User: The target is the ribonuclease VapC from Pseudomonadota: MYLLDTNIISVVSPTNHERHDMEDLRHWIEAASDRLFLSAVTVAEVETGIAKARRLGATRKAEELARWLDLVLHLYSDRILPIDVPTARIAGQLFDQAVGRGGGPDFEDAAIAATAVRSGLVVLTRNVRHFELMDVPLLNPFDGLPSL

The starting minibinder, 85 residues long, is: SELKDLDGFIKGLELILKLEDPEAIKIHQKILIRKARKVARKYVAEAVKNMPVDDDDSDDPELRAYVVSTLREMLAHAKEIRAKQ

Predicted structure:
Amino acid sequence: MYLLDTNIISVVSPTNHERHDMEDLRHWIEAASDRLFLSAVTVAEVETGIAKARRLGATRKAEELARWLDLVLHLYSDRILPIDVPTARIAGQLFDQAVGRGGGPDFEDAAIAATAVRSGLVVLTRNVRHFELMDVPLLNPFDGLPSL
Amino acid sequence: SELKDLDGFIKGLELILKLEDPEAIKIHQKILIRKARKVARKYVAEAVKNMPVDDDDSDDPELRAYVVSTLREMLAHAKEIRAKQ
């Protein structure tokens, strides 16, 4: 069971210019879709990108991403995990642990890692360095796709 | 708002049809069908029974139109099944 970093779920978004190199990962996400979870932080990050695109005048991009997010919310509904108080406490601990080890984490990555810890999930991420100081199970699917 | 029954499958199809990117449409159709088969297997199997299989990459001048046409047929069929309930 896997928790997708925002960058991983975005591989199937309608405006991903890198789609050509991502075909194996897109197929894997489809085939593994029953084993995939999202954090509520990922919803917030996607919504931030939509709002930014609107503010900068990229209206067509923003509208299609908004329609895509509505679909993702429908498809993943009960698999979008909240940031509740126990998860938030873990996120704060993981954030400071990474800082103390010389990292420069952002809070979004700490919250995603905490969501994975709370639910016993492996974080799928392209950016292993963002998470490696937090001592959470990690996999970079660009380095090798897990067996189904 | 959940993929638990035929109404959820129909809503999923309607949301996919709001997308413009044909590759996003194609992959989310597959995701929707896979997820819905586990929850509403009986109705989903009937809704997709006579649909073209997924290996058709004859995209060229008409990829988006072919994919959208297939989804609209599936949606119409699912709505017919719902109306008989």
């Amino acid at each position: 069971m896997y928790l997708l970093d925002t960058n991983i779920i975005s591989v199937v978004s309608p405006t991903n210019h890198e789609r050509h190199d991502m075909e194996d990962l897109r197929h894997w996400i489809e085939a593994a879709s029953d084993r995939l979870f999202l954090s509520a932080v990922t919803v917030a990050e996607v919504e931030t990108g939509i709002a930014k695109a609107r503010r900068l005048g990229a209206t067509r991009k923003a509208e299609e991403l908004a329609r895509w997010l509505d679909l993702v919310l429908h498809l993943y509904s009960d698999r979008i995990l909240p940031i509740d108080v126990p998860t938030a406490r873990i996120a704060g601990q993981l954030f400071d642990q990474a800082v103390g080890r010389g990292g420069g984490p952002d809070f979004e990555d700490a919250a995603i890692a905490a969501t994975a810890v709370r639910s016993g999930l492996v974080v799928l991420t392209r950016n292993v360095r963002h998470f490696e100081l937090m001592d959470v199970p990690l996999l970079n699917p660009f380095d090798g796709l897990p067996s189904l | 708002s959940e993929l638990k029954d035929l109404d959820g499958f129909i809503k999923g199809l309607e949301l996919i049809l709001k997308l413009e990117d044909p590759e996003a449409i194609k992959i989310h159709q597959k995701i929707l069908i896979r997820k819905a088969r586990k929850v509403a297997r009986k109705y989903v199997a009937e809704a997709v029974k006579n649909m073209p299989v997924d290996d058709d990459d004859s995209d060229d001048p008409e990829l988006r139109a072919y994919v959208v046409s297939t989804l609209r047929e599936m949606l119409a069929h699912a709505k017919e099944i719902r109306a008989k309930q």

Where does it sit?

Reply: Its first two helices and their connecting loop lie against a mostly helical target surface that includes Glu30, Arg67, Trp68, Leu71, His74 and Leu75. All structures and binding changes here are computed, and none is confirmed by measurement. Each design is compared with the best so far, called the reference.

User: Is Ile27Asn worth making in the binder?

Reply: Probably not; binding is predicted to fall sharply. Ile27, in helix 2, rests against target Val12, Arg26 and Glu30. With asparagine the binder cannot be placed reliably, which suggests this spot needs a nonpolar side chain.

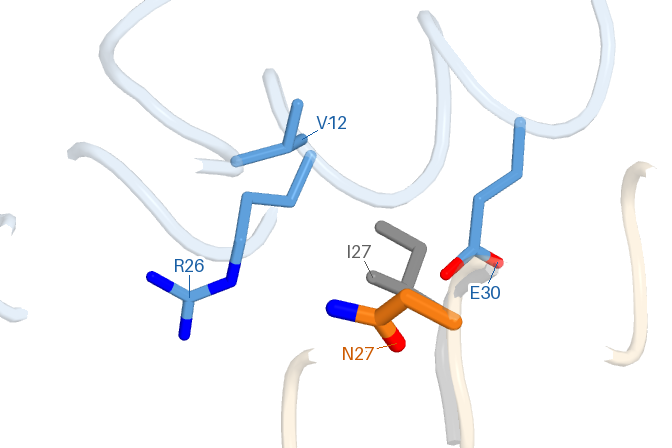
Ile27Asn, with the old side chain gray, the new one orange, and target Val12, Arg26 and Glu30 blue. These views use one predicted model apiece and draw its polar contacts as dashes; the discussion ignores those that don't recur across predictions.

User: Might Gly12Tyr bind more poorly?

Reply: Yes, much poorer binding is expected. Gly12, in helix 1, makes a backbone hydrogen bond to target His74. The variant has no dependable bound arrangement, probably because a ring cannot fit where the helix approaches so closely.

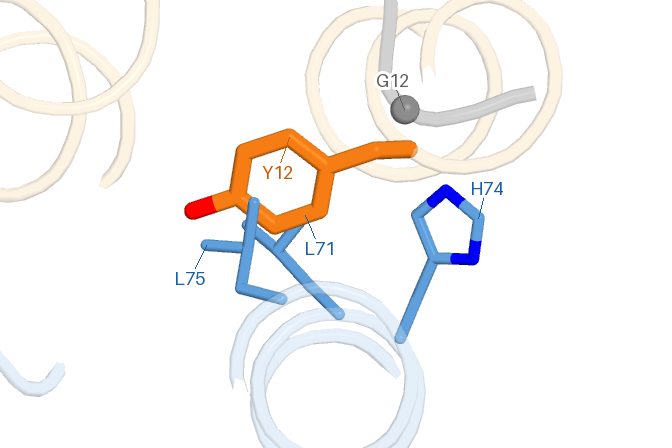
Gly12Tyr laid onto the earlier pose, beside target Leu71, His74 and Leu75.

User: Give me a call on Asp21Phe: keep, cut, or indifferent?

Reply: Cut; predicted binding worsens. Loop residue Asp21 touches target Pro14 and has a backbone hydrogen bond to target Glu64. Phenylalanine contacts both, plus target His17, but loses that bond, and the added packing apparently does not compensate.

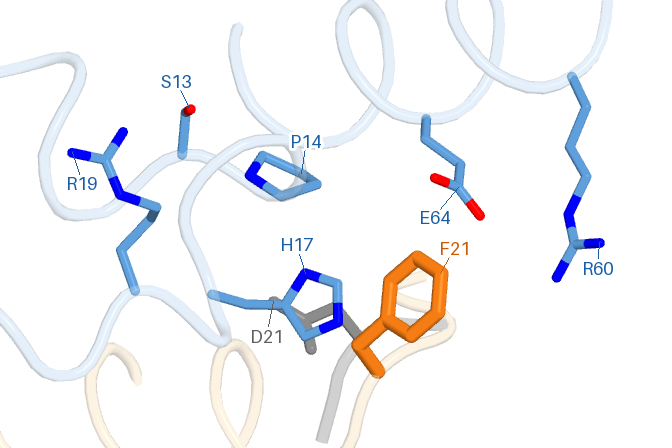
Asp21Phe near target Pro14, His17 and Glu64.

User: I'm thinking about Gly8Asp. Worth it?

Reply: Probably, yes; a gain in binding is predicted. This helix 1 position keeps its backbone hydrogen bond to target His74 and now also packs against it. That contact, or a steadier helix without glycine, may explain the gain, though contacts shift elsewhere too. This design becomes the reference.

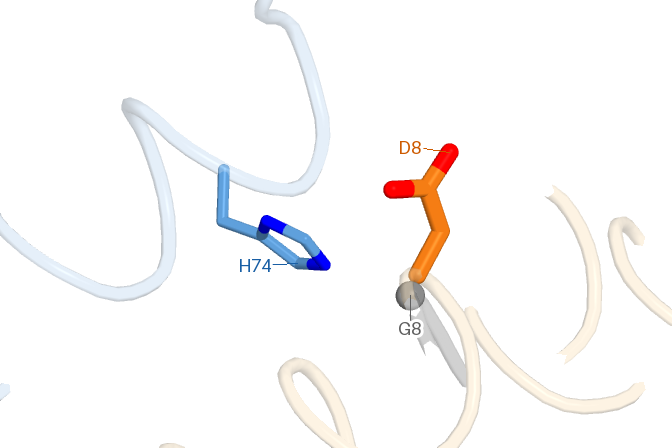
Gly8Asp beside target His74.

User: Would Ile16Val be expected to weaken binding?

Reply: No; predicted binding is similar. Both side chains reach target Leu71 from helix 1, so isoleucine's extra carbon seems dispensable. Ties leave the reference unchanged.

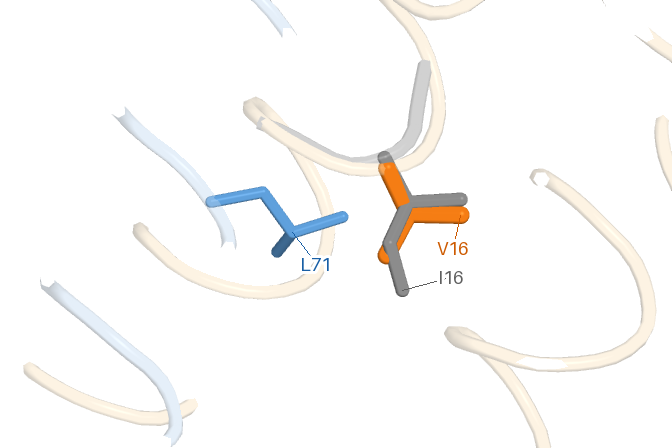
Ile16Val beside target Leu71.

User: Keep, cut, or indifferent on Lys18Ala?

Reply: Indifferent; modelled binding is flat. This helix 1 residue has a backbone hydrogen bond to target Arg67, which alanine preserves. The reference's salt bridge between binder Asp21 and target Arg19 disappears without evident cost.

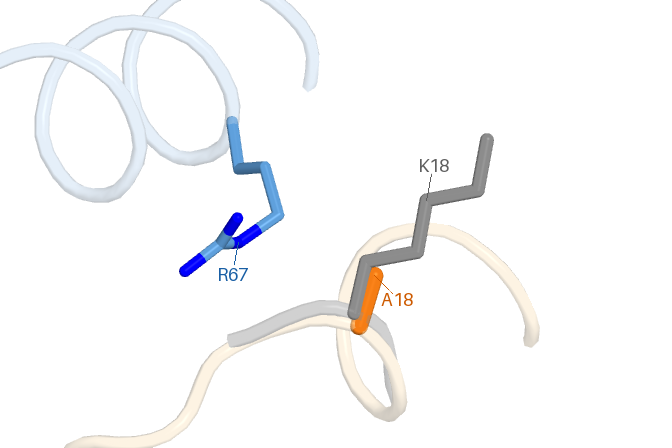
Lys18Ala beside target Arg67.

User: Is Lys38Tyr worthwhile?

Reply: Probably not; binding is predicted to drop. Lys38, in helix 3, forms a salt bridge with target Asp34, while tyrosine finds no lasting partner. Binder Asp21 also loses its bridge. The missing charge pairs may contribute.

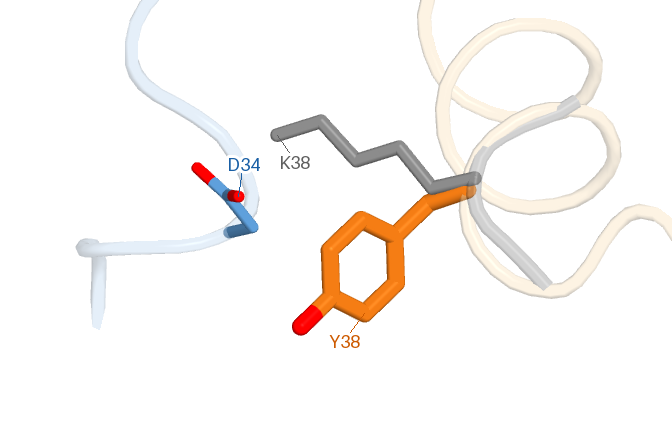
Lys38Tyr near target Asp34.

User: Might Ala24Asp bind less well?

Reply: Yes, weaker binding is expected. Ala24, in helix 2, sits against target Pro14. Aspartate keeps that contact and adds salt bridges to target Arg19 and Arg26, but binder Asp8, Leu19 and Asp21 each lose some packing. The new charge pairs may come at the expense of fit.

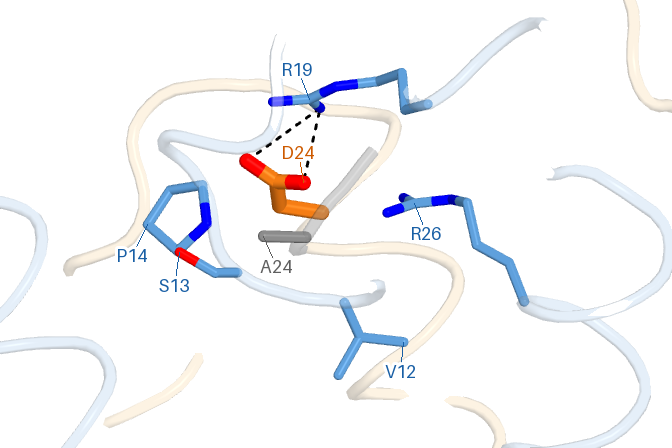
Ala24Asp among target Pro14, Arg19 and Arg26.

User: What's your call on Lys11Arg?

Reply: Indifferent; computed binding holds level. Either long, positive side chain lies against target His74 from helix 1, apparently doing the same job.

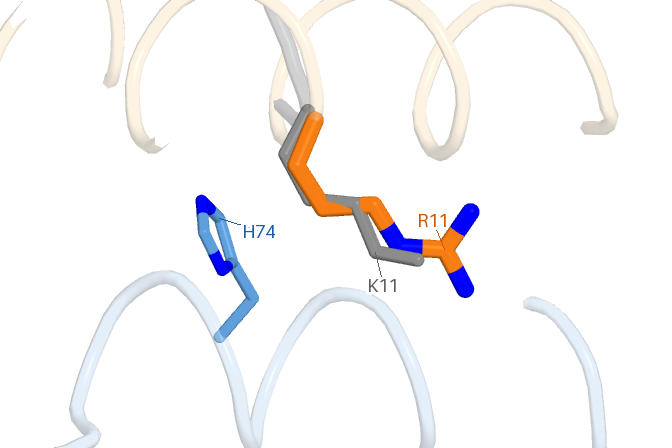
Lys11Arg beside target His74.

User: How about Glu23Lys in the binder? Worth it?

Reply: Not for binding; no change is expected. Binder Glu23, in helix 2, only grazes target Arg19 and Arg26. Lysine puts a like charge near Arg26, perhaps tolerated because the position is peripheral.

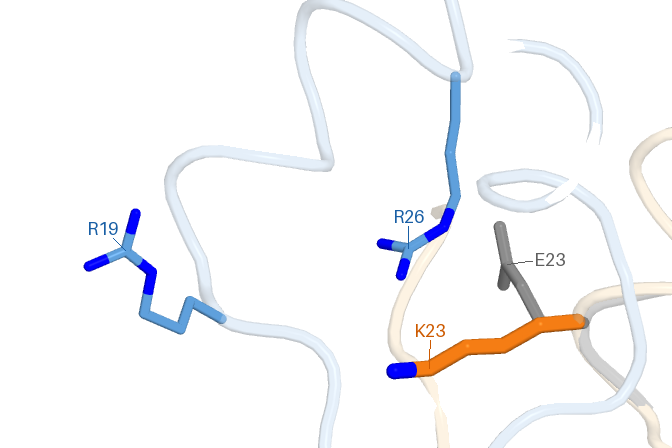
Glu23Lys near target Arg19 and Arg26.

User: Should I expect poorer binding from Asp21Val?

Reply: Yes, a decline is predicted. Valine still touches target Pro14 and adds target His17, but cannot form aspartate's salt bridge to target Arg19. As with phenylalanine, nonpolar contact seems a poor exchange here.

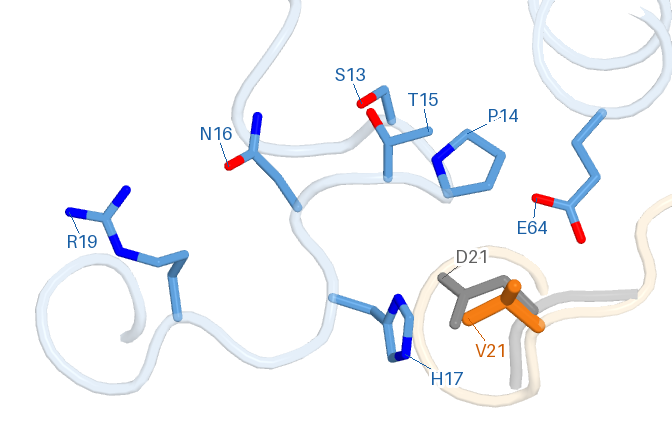
Asp21Val near target Pro14, His17 and Arg19.

User: And Asp21Asn: keep, cut, or indifferent?

Reply: Cut; modelled binding weakens. Asparagine stays against target Pro14 and hydrogen-bonds to its backbone, but the bridge to target Arg19 goes. Since size hardly changes, the negative charge probably matters, although Lys18Ala shows that the bridge itself can lapse harmlessly.

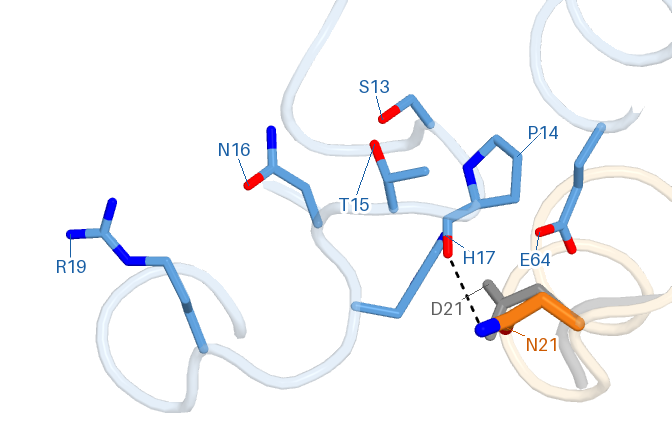
Asp21Asn near target Pro14 and Arg19.

User: Is Asp21Trp worth a try?

Reply: Probably not; a large loss of binding is predicted. Tryptophan gives up the salt bridge and spreads over target Ser13, Pro14, Asn16 and His17, while binder Ala24 loses touch with Pro14. Bulk likely compounds the loss of charge.

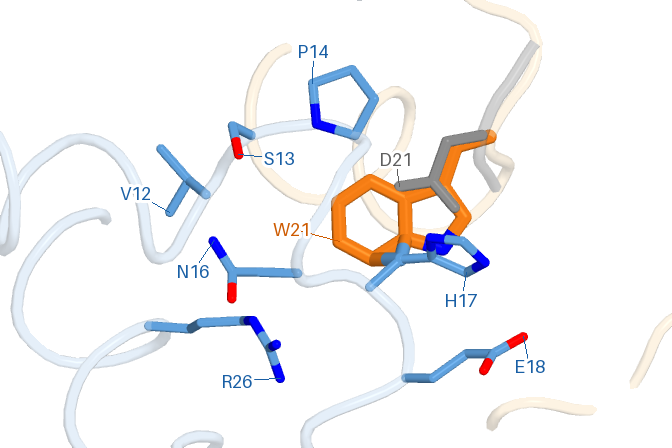
Asp21Trp among target Ser13, Pro14, Asn16 and His17.

User: Might the binder's Glu23Trp substitution weaken binding?

Reply: Yes, that is the prediction. Tryptophan lies against target Arg19 and Arg26, which glutamate only brushes, and binder Asp21 loses its packing with target Pro14. The large ring may disturb the neighboring binder loop.

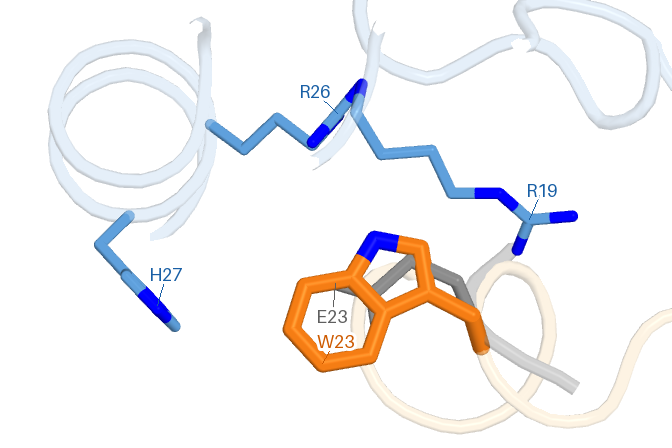
Glu23Trp near target Arg19, Arg26 and His27.

User: Your call on Asp8Tyr?

Reply: Indifferent; predicted binding is about the same. Tyrosine retains both interactions with target His74 and adds a hydrogen bond to the backbone of target Leu75. Elsewhere, binder Lys38 loses its salt bridge, so gains and losses may cancel.

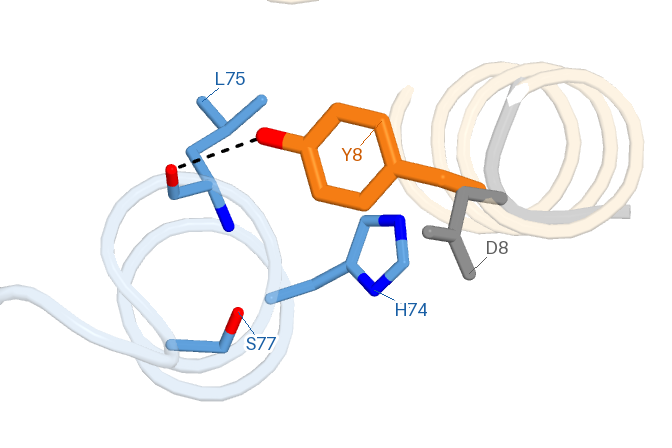
Asp8Tyr beside target His74 and Leu75.

User: Would Leu19Phe be worth it?

Reply: Probably not; binding is predicted to fall steeply. Loop residue Leu19 nestles against target Arg67, Trp68 and Leu71. Phenylalanine loses Leu71 and picks up target Pro14 and Glu64, while binder Glu20 loses its salt bridge to target Arg67. Shape appears to matter beyond hydrophobicity.

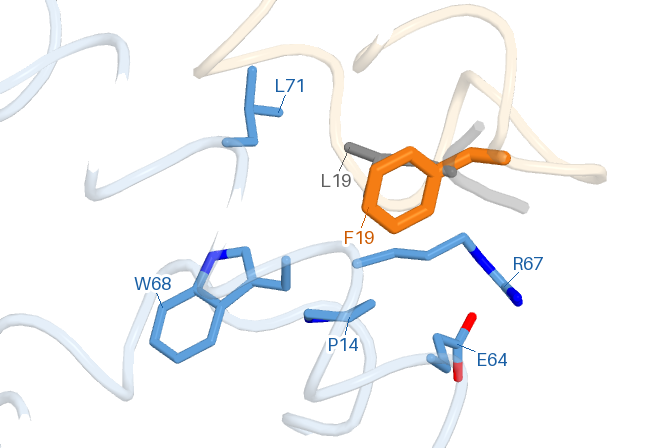
Leu19Phe among target Pro14, Glu64, Arg67, Trp68 and Leu71.

User: Could Ala36Tyr bind more poorly?

Reply: No; it is expected to bind better. Ala36, in the loop after helix 2, has no consistent target contact, and tyrosine only skims target His74, which hardly explains the gain. The effect may be indirect: binder Ile31 now reaches target Leu75, and binder Arg34 adds contacts with target Glu30 and Ala31, though binder Lys38 loses its bridge. This design becomes the reference.

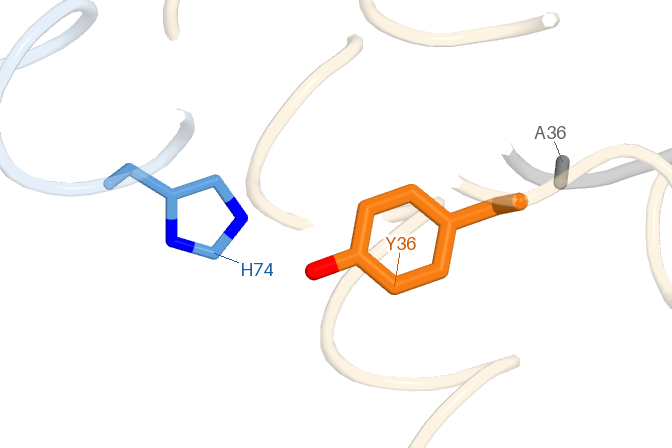
Ala36Tyr near target His74.

User: Asp8Ser: keep, cut, or indifferent?

Reply: Indifferent; computed binding barely moves. Serine keeps the backbone hydrogen bond to target His74 without aspartate's packing. With aspartate, tyrosine and serine comparable, the earlier gain may come from replacing flexible glycine.

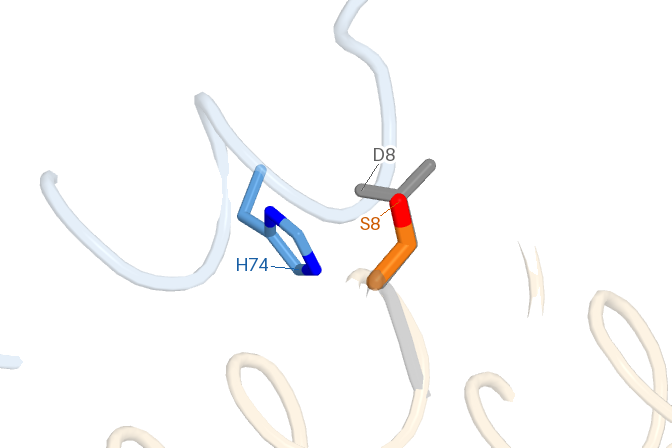
Asp8Ser beside target His74.

User: Which design is best overall?

Reply: The one carrying Gly8Asp and Ala36Tyr, which has a confidently modelled interface and is predicted to bind far better than the start: SELKDLDDFIKGLELILKLEDPEAIKIHQKILIRKYRKVARKYVAEAVKNMPVDDDDSDDPELRAYVVSTLREMLAHAKEIRAKQ

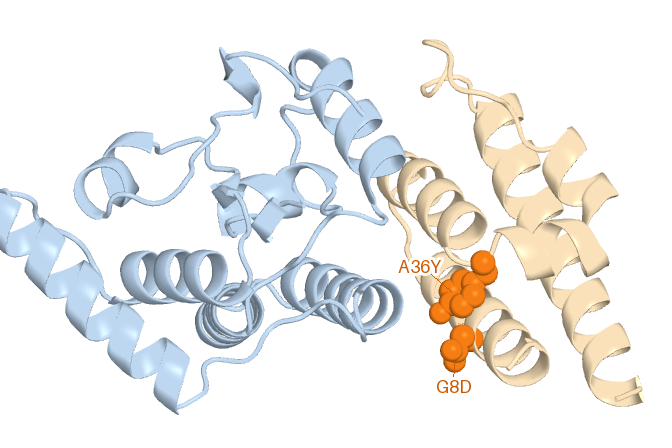
The final complex, with the target pale blue, the binder pale orange, and the Gly8Asp and Ala36Tyr side chains as orange spheres.

User: So what does this target want from a binder?

Reply: The predictions favor a close nonpolar fit bordered by charge pairs. Binder Leu15, Ile16, Leu19, His28, Ile31 and Leu32 cover the target's Trp68, Leu71 and Leu75 patch. Binder Glu20 pairs with target Arg60 and Arg67, and binder Arg34 with target Glu30. Most of those roles rest on modelled contacts alone.

Among the binder positions varied, the predictions favor glycine at 12, leucine at 19, aspartate at 21, small alanine at 24 and nonpolar isoleucine at 27. They also favor replacing glycine at 8 and placing tyrosine at 36. Lysine beats tyrosine at 38, although its salt bridge seems dispensable. Positions 11 and 16 tolerate conservative substitutions, and 18 accepts alanine.

They argue against aromatic rings at 12, 19, 21 and 23, and against assuming that extra contacts help when the neighboring fit suffers.